Side-chain substitutions in a minibinder against a glyoxalase-like domain

The starting design was a 63-residue minibinder that laid its second and third helices against a glyoxalase-like domain-containing protein from Actinomycetes. All structures and binding outcomes described here were computed rather than measured.

Target sequence: MSAARFKDLCLDAADHQALADWWCAALGYVRHEGEAPGDPSGPVPIVDPAGRGPMIWLNPVPEPKTVKNRLHFDVDGDTGALLAAGATLVRARGGDISWDVLADPEGNEFCCFAPEDD

Starting binder sequence: RDYRSMSTAELRRDLEERLRRMRAAGAPRYEIELLEAIIRQLDSSDPKVRRSATPNAQVLYGD

Computed backbone of the complex, before any changes:
């Protein structure tokens, strides 16, 4: 028996309400409605309505991101649509990688795996 | 090329001309779609999205 079990992800954010909405739109997640309107200054849980992906908590922190994250999401997605929604491109696929490295609106890096070729 | 020194109008013209050349050359669809997305950023109602067009172009086409 292990000492722990994986539970949820937590993502620190300076504007956690805006970042929660951004990731909901990007992933098709929704805000978790556990309690009546919670403290807007507290952490915001978002969930996969299909029940497949993990719950993510958007945790408010006062500090902006200053260094590369050591943990990031991998998503299957449309890089063009993510850029249109406000992601930024960190590194385009090519050379030794077959995925794009993007950043969310707060600069959190994540990998986006392109759709299958036609 | 240094996209950071371009006005919005200059950036749009440069990217649209690049798109025309890429389409004419038969560039991969993925590359076409990325450039189209960056041009679309310039029309976003969100100023953060509009401002992202320059650094995105710089990563792809800059130097």
């Amino acid at each position: 028996m292990s000492a722990a079990r994986f539970k949820d992800l937590c993502l620190d954010a300076a504007d956690h309400q805006a970042l929660a909405d951004w990731w909901c739109a990007a992933l098709g997640y929704v805000r978790h409605e556990g309690e009546a309107p919670g403290d807007p200054s507290g952490p915001v849980p978002i969930v996969d309505p299909a029940g497949r992906g993990p719950m993510i908590w958007l945790n408010p922190v006062p500090e902006p991101k200053t260094v590369k994250n050591r943990l990031h999401f991998d998503v299957d997605g449309d890089t063009g649509a993510l850029l249109a929604a406000g992601a930024t491109l960190v590194r385009a696929r090519g050379g030794d990688i077959s995925w794009d490295v993007l950043a969310d609106p707060e600069g959190n890096e994540f990998c986006c795996f392109a759709p299958e070729d036609d | 090329r240094d996209y950071r020194s371009m006005s919005t109008a200059e950036l749009r013209r440069d990217l649209e001309e690049r798109l025309r050349r890429m389409r004419a050359a038969g560039a991969p669809r993925y590359e076409i779609e990325l450039l189209e997305a960056i041009i679309r950023q310039l029309d976003s109602s969100d100023p953060k999205v509009r401002r992202s067009a320059t650094p995105n172009a710089q990563v792809l086409y800059g130097d």

On binder helix 2, Tyr30 rested against target Arg93 and Asp100 and hydrogen-bonded to the latter. Binder Leu34, Ala37 and Gln41 followed a target helix, meeting its Thr79, Gly80 and Leu83 respectively, with Gln41 also hydrogen-bonding to the Leu83 backbone. Binder helix 3 gathered around Leu89 on a target strand: Asn56 hydrogen-bonded to its backbone, while Val59 and Leu60 lay against it. Each variant was compared with its parent, the best design up to that point.

With Y30I, L34A and Q41M together, predicted binding worsened. The substitutions removed the binder hydroxyl near target Asp100, shortened the side chain on target Thr79 and replaced the amide that had bonded to the target Leu83 backbone. The variant could not be placed reliably, so its contacts were unknown and no single change could be blamed.

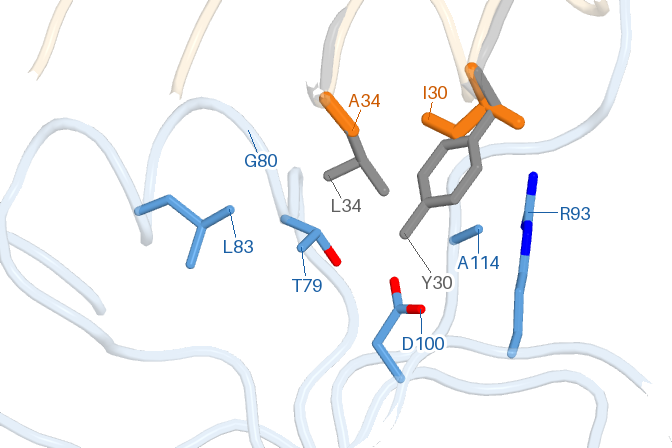
Y30I and L34A laid onto the parent's pose, with old side chains in gray, new ones in orange, and target residues including Thr79, Arg93 and Asp100 in blue. Throughout, dashed lines are the polar contacts of just the one model drawn; a bond that most other predictions lack is treated as absent in the text.

According to the structural model, Y30E decreased binding to the target. No dependable binding geometry emerged. Binder Tyr30 had hydrogen-bonded to target Asp100, so a glutamate there would probably bring two negative charges together, a cost that nearby target Arg93 apparently did not offset.

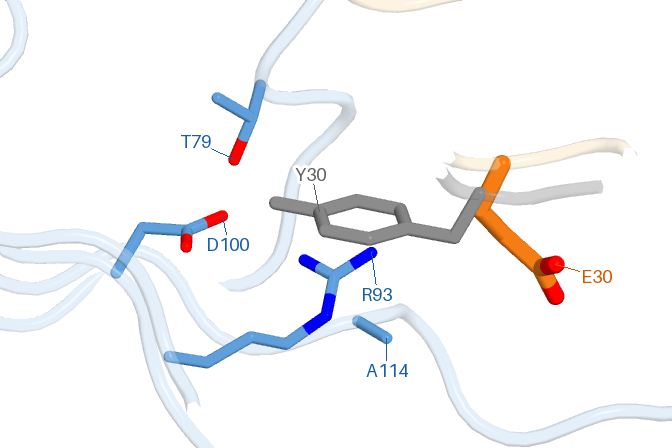
Y30E with target Thr79, Arg93, Asp100 and Ala114.

When V49I was engineered into the binder, the target was predicted to find it an essentially unchanged partner. Val49, on binder helix 3, had only grazed target residues Leu83 through Gly86, whereas isoleucine settled against Ala85 and Gly86. The added contact brought no clear benefit, and the starting design remained the parent.

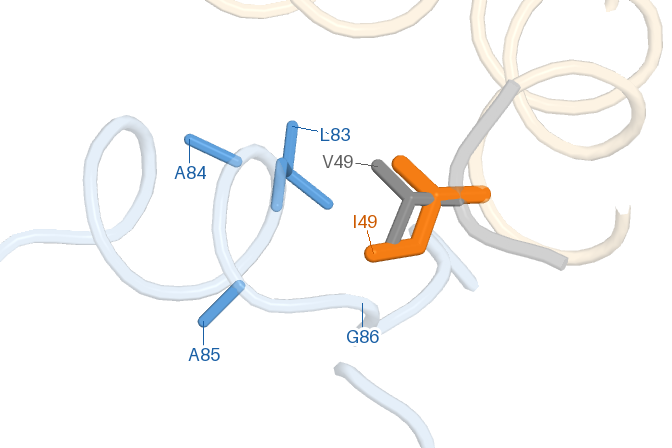
V49I beside target Leu83, Ala84, Ala85 and Gly86.

Once A37D was introduced, the modelled interaction weakened, and the binder's placement became uncertain. Binder Ala37 had sat directly on target Gly80. Glycine lets a neighboring helix approach closely, which likely left little room for a larger, charged group that needs water around it.

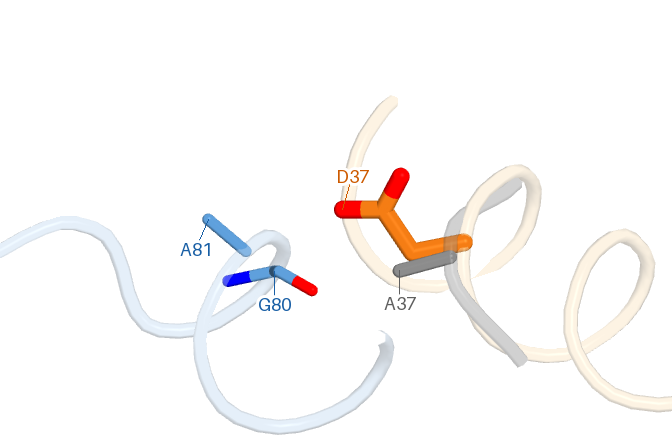
A37D opposite target Gly80 and Ala81.

The form carrying Q41G and S52A was predicted to grip the target more tightly, and it became the parent. The contacts did not explain why. Binder Gly41 gave up the glutamine's hydrogen bond and packing with target Leu83 and made no lasting contact of its own. On binder helix 3, Ser52 had skimmed target Gly86, Ala87 and Thr88, while alanine brushed only Thr88. Alanine favors helices more than serine does, but neither substitution was tested alone.

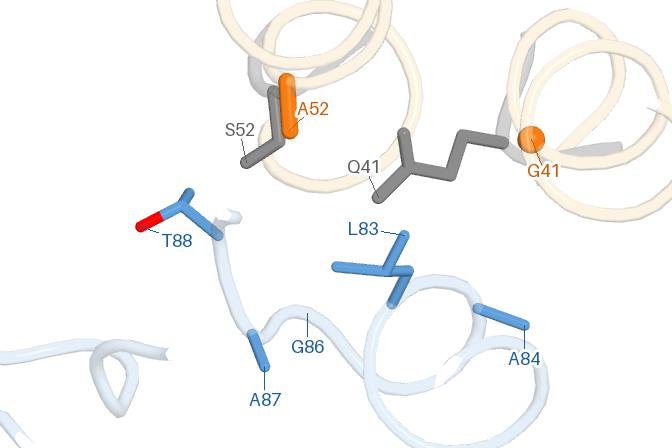
Q41G and S52A with target Leu83, Ala84, Gly86, Ala87 and Thr88.

With N56E and V59Y, the binder appeared in the model to bind far less tightly, with no trustworthy docked arrangement. In the parent, Asn56 touched target Leu83 and hydrogen-bonded to the backbone of target Leu89, the residue that binder Val59 leaned on. Asparagine can both donate and accept hydrogen bonds, whereas charged glutamate only accepts, so that link may have been lost. The tyrosine's share could not be separated.

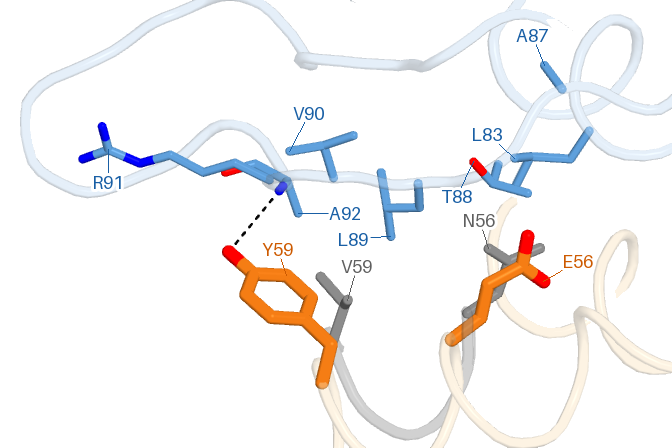
N56E and V59Y with target Leu83 and the stretch from Ala87 to Ala92.

Predicted binding with Y30L worsened sharply, and the complex could not be modelled with confidence. Binder Tyr30 had lain along target Arg93 while hydrogen-bonding to target Asp100. Leucine has no polar group to offer the aspartate, which suggested that hydrophobic bulk was not enough here.

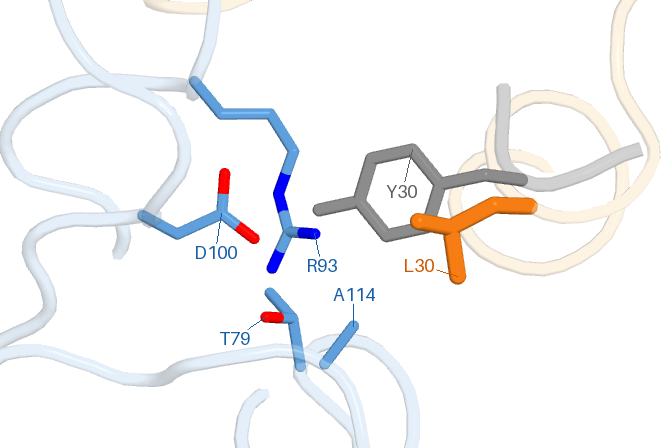
Y30L near target Thr79, Arg93 and Asp100.

According to the structural model, L34A greatly decreased binding to the target. The variant had no well-defined position, but alanine was presumably too short to reproduce the contact between binder Leu34 and target Thr79. This substitution had earlier appeared in a group, and here it proved costly by itself.

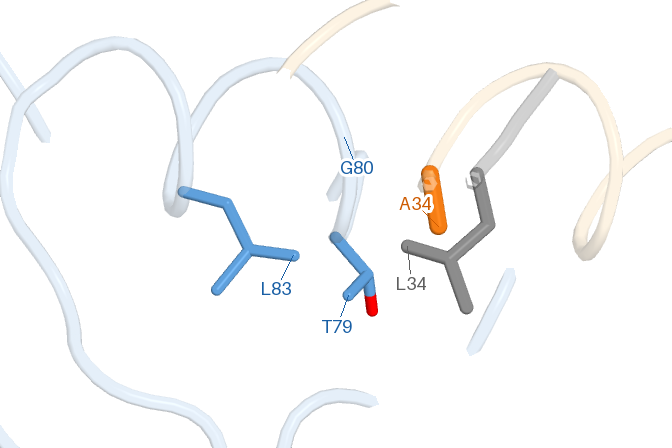
L34A facing target Thr79, Gly80 and Leu83.

When V59A was built in, the target was expected to find the binder a looser partner. Binder Val59 had made a hydrophobic contact with target Leu89, and trimming it to a methyl group probably uncovered part of that surface. The modelled complex was too uncertain to confirm this.

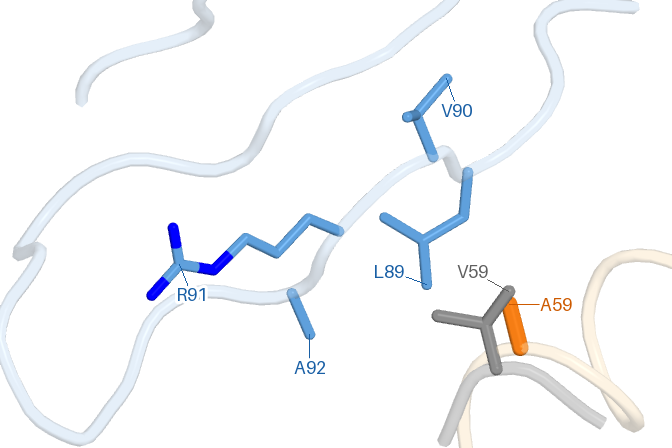
V59A with target Leu89, Val90, Arg91 and Ala92.

Once R29K and V49M were introduced, the computed interaction weakened greatly, leaving no credible binding mode. Binder Arg29 had made no consistent target contact, while binder Val49 rested on target Ala84 in this parent. A long, flexible methionine may have suited that spot less well than a branched side chain, although an indirect effect of the lysine could not be excluded.

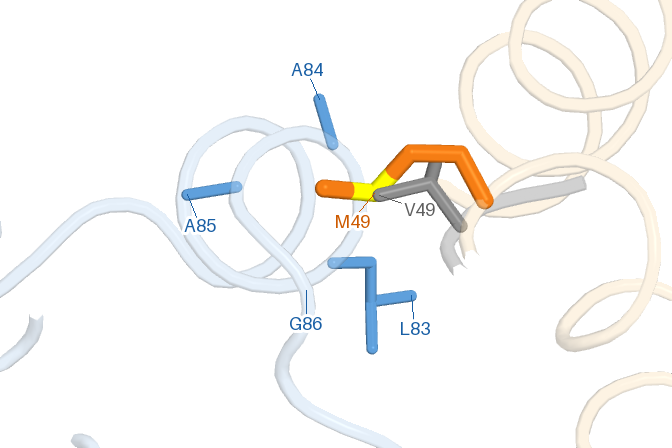
V49M next to target Leu83, Ala84, Ala85 and Gly86.

The A37H form gripped the target less tightly in the prediction and could not be docked convincingly. Histidine and aspartate differ chemically, but both are larger than the binder alanine that met target Gly80. Their shared outcome pointed to limited space as the likely problem.

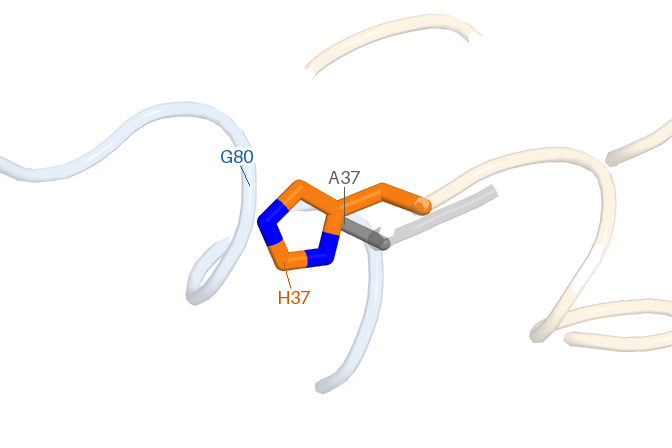
A37H opposite target Gly80.

With L34F, the modelled binder appeared to bind much less tightly, and its orientation was unresolved. A rigid aromatic ring may not have fitted where binder Leu34 met target Thr79. Taken with the alanine result, this suggested that the position needed a particular size and shape. The parent still carried only Q41G and S52A.

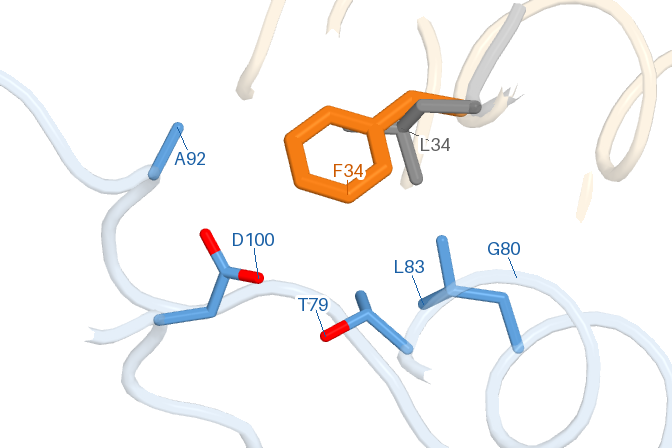
L34F among target Thr79, Gly80, Leu83, Ala92 and Asp100.

Predicted binding with V59F improved, and the substitution was carried forward. Where binder Val59 had reached only target Leu89, phenylalanine extended along the strand over Leu89, Val90 and Arg91. Other contacts from binder helix 3 shifted too: Val49 moved from target Ala84 to Gly86, Ala52 also met Gly86, and Pro55 met target Thr88. Broader coverage of the strand plausibly explained the gain, consistent with the loss on shrinking to alanine. The similarly sized tyrosine had been tried only alongside N56E, so that result was no clear evidence against a ring here.

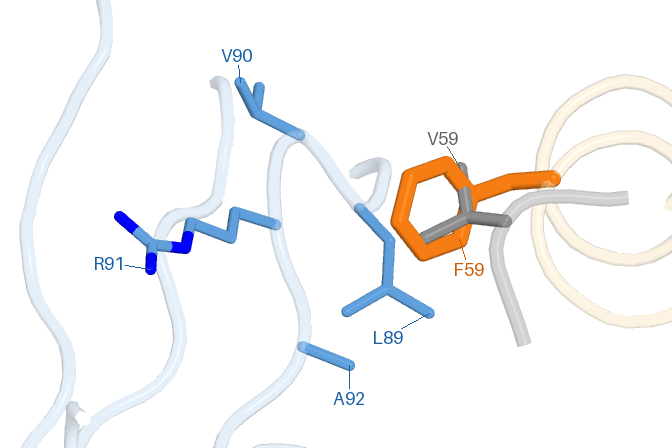
V59F with target Leu89, Val90, Arg91 and Ala92.

According to the structural model, Y30R greatly increased binding to the target, and this variant became the parent. Binder Arg30 replaced the tyrosine's hydrogen bond to target Asp100 with a salt bridge and still lay against target Arg93, while binder Asn56 picked up contact with target Leu83. The two arginines brought like charges close together, but their flat guanidinium groups can tolerate this when a carboxylate is nearby. Pairing with Asp100 probably outweighed the repulsion, which also fitted the poorer results with glutamate and leucine.

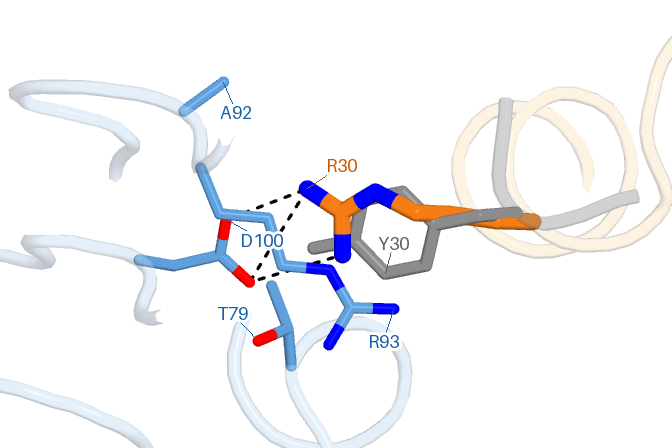
Y30R with target Thr79, Ala92, Arg93 and Asp100.

When P28S, V49I and P55L were engineered in, the target was predicted to find the binder a tighter partner, and all three were kept. The contacts offered little explanation. Binder position 28, in a loop, had no persistent target contact before or after. Binder Ile49 covered target Ala85 and Gly86 as valine had, binder Leu55 met target Thr88 as proline had, and binder Phe59 lost a contact it made with target Ala92 in the parent. Replacing a proline within helix 3 may have steadied it, but that change was not isolated. V49I alone had been about neutral in the starting design.

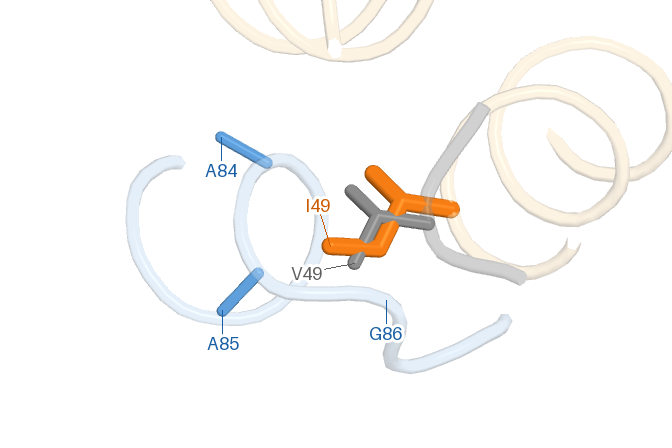
V49I beside target Ala84, Ala85 and Gly86.

Once L34H was introduced, the predicted interaction weakened severely, and no reliable complex was obtained. Histidine put a polar ring where binder Leu34 had touched target Thr79. Alanine, phenylalanine and histidine had each fared far worse than leucine, suggesting that a medium-sized aliphatic side chain best matched this surface.

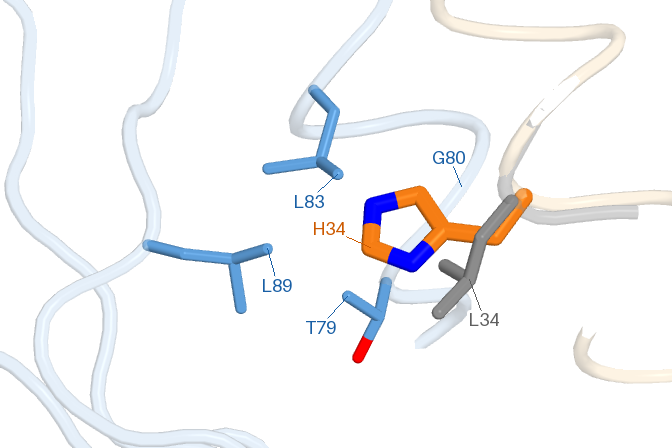
L34H laid onto the parent's pose, with target Thr79, Gly80, Leu83 and Leu89.

The form carrying R30Q, R40M and I49V was computed to grip the target far less tightly and was not kept. Binder Gln30 lost the salt bridge to target Asp100 and only just reached target Arg93. Binder Met40 retained the arginine's contact with target Ala84, and binder Val49 stayed on target Ala85 and Gly86. Elsewhere, binder Leu34 slipped from target Thr79 to Leu83, and binder Leu55 left target Thr88. The missing salt bridge was the likeliest cause, though the three substitutions were not separated.

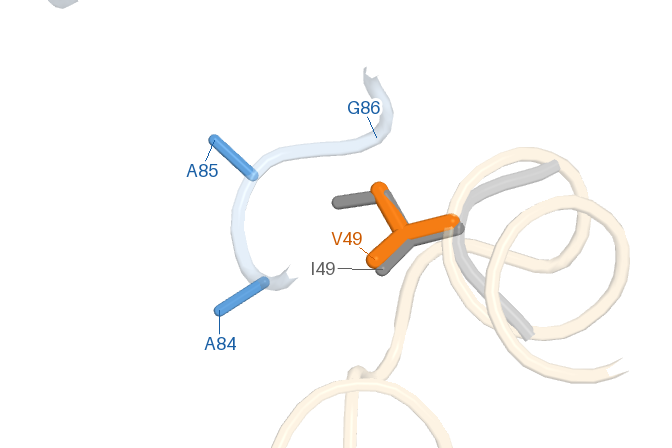
I49V beside target Ala84, Ala85 and Gly86.

The best design overall carried P28S, Y30R, Q41G, V49I, S52A, P55L and V59F. It was predicted to bind far better than the starting design, and its interface was modelled with confidence.

Final binder sequence: RDYRSMSTAELRRDLEERLRRMRAAGASRREIELLEAIIRGLDSSDPKIRRAATLNAQFLYGD

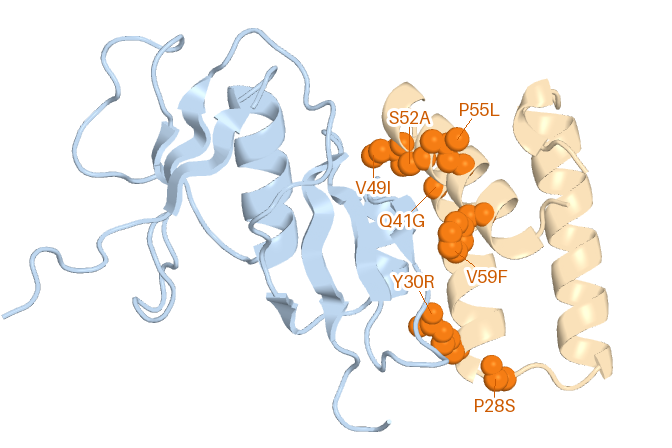
The whole final complex, with the target in pale blue, the binder in pale orange, and side chains that differ from the start as orange spheres.

For this target, the predictions favored a binder whose helix 2 combined one charge pair with closely fitted packing. That meant arginine at position 30 to pair with target Asp100, leucine at 34 against target Thr79, and a small alanine at 37 over target Gly80, with binder Arg40 resting on target Ala84. On helix 3, they favored phenylalanine at 59 across target Leu89 to Arg91. They also retained binder Asn56, whose amide hydrogen-bonded to the backbone of target Ala87 and Leu89, although it was never varied alone. Nonpolar binder residues at 49, 52, 55 and 60 completed the surface facing target Ala85 to Leu89, with less evidence for their individual importance. The predictions argued against an acidic or purely aliphatic residue at 30, a much smaller side chain or a ring at 34, larger polar residues at 37, and shrinking 59. Glutamine at 30, methionine at 49 and glutamate at 56 also warranted caution, though each was seen only in combination with other substitutions.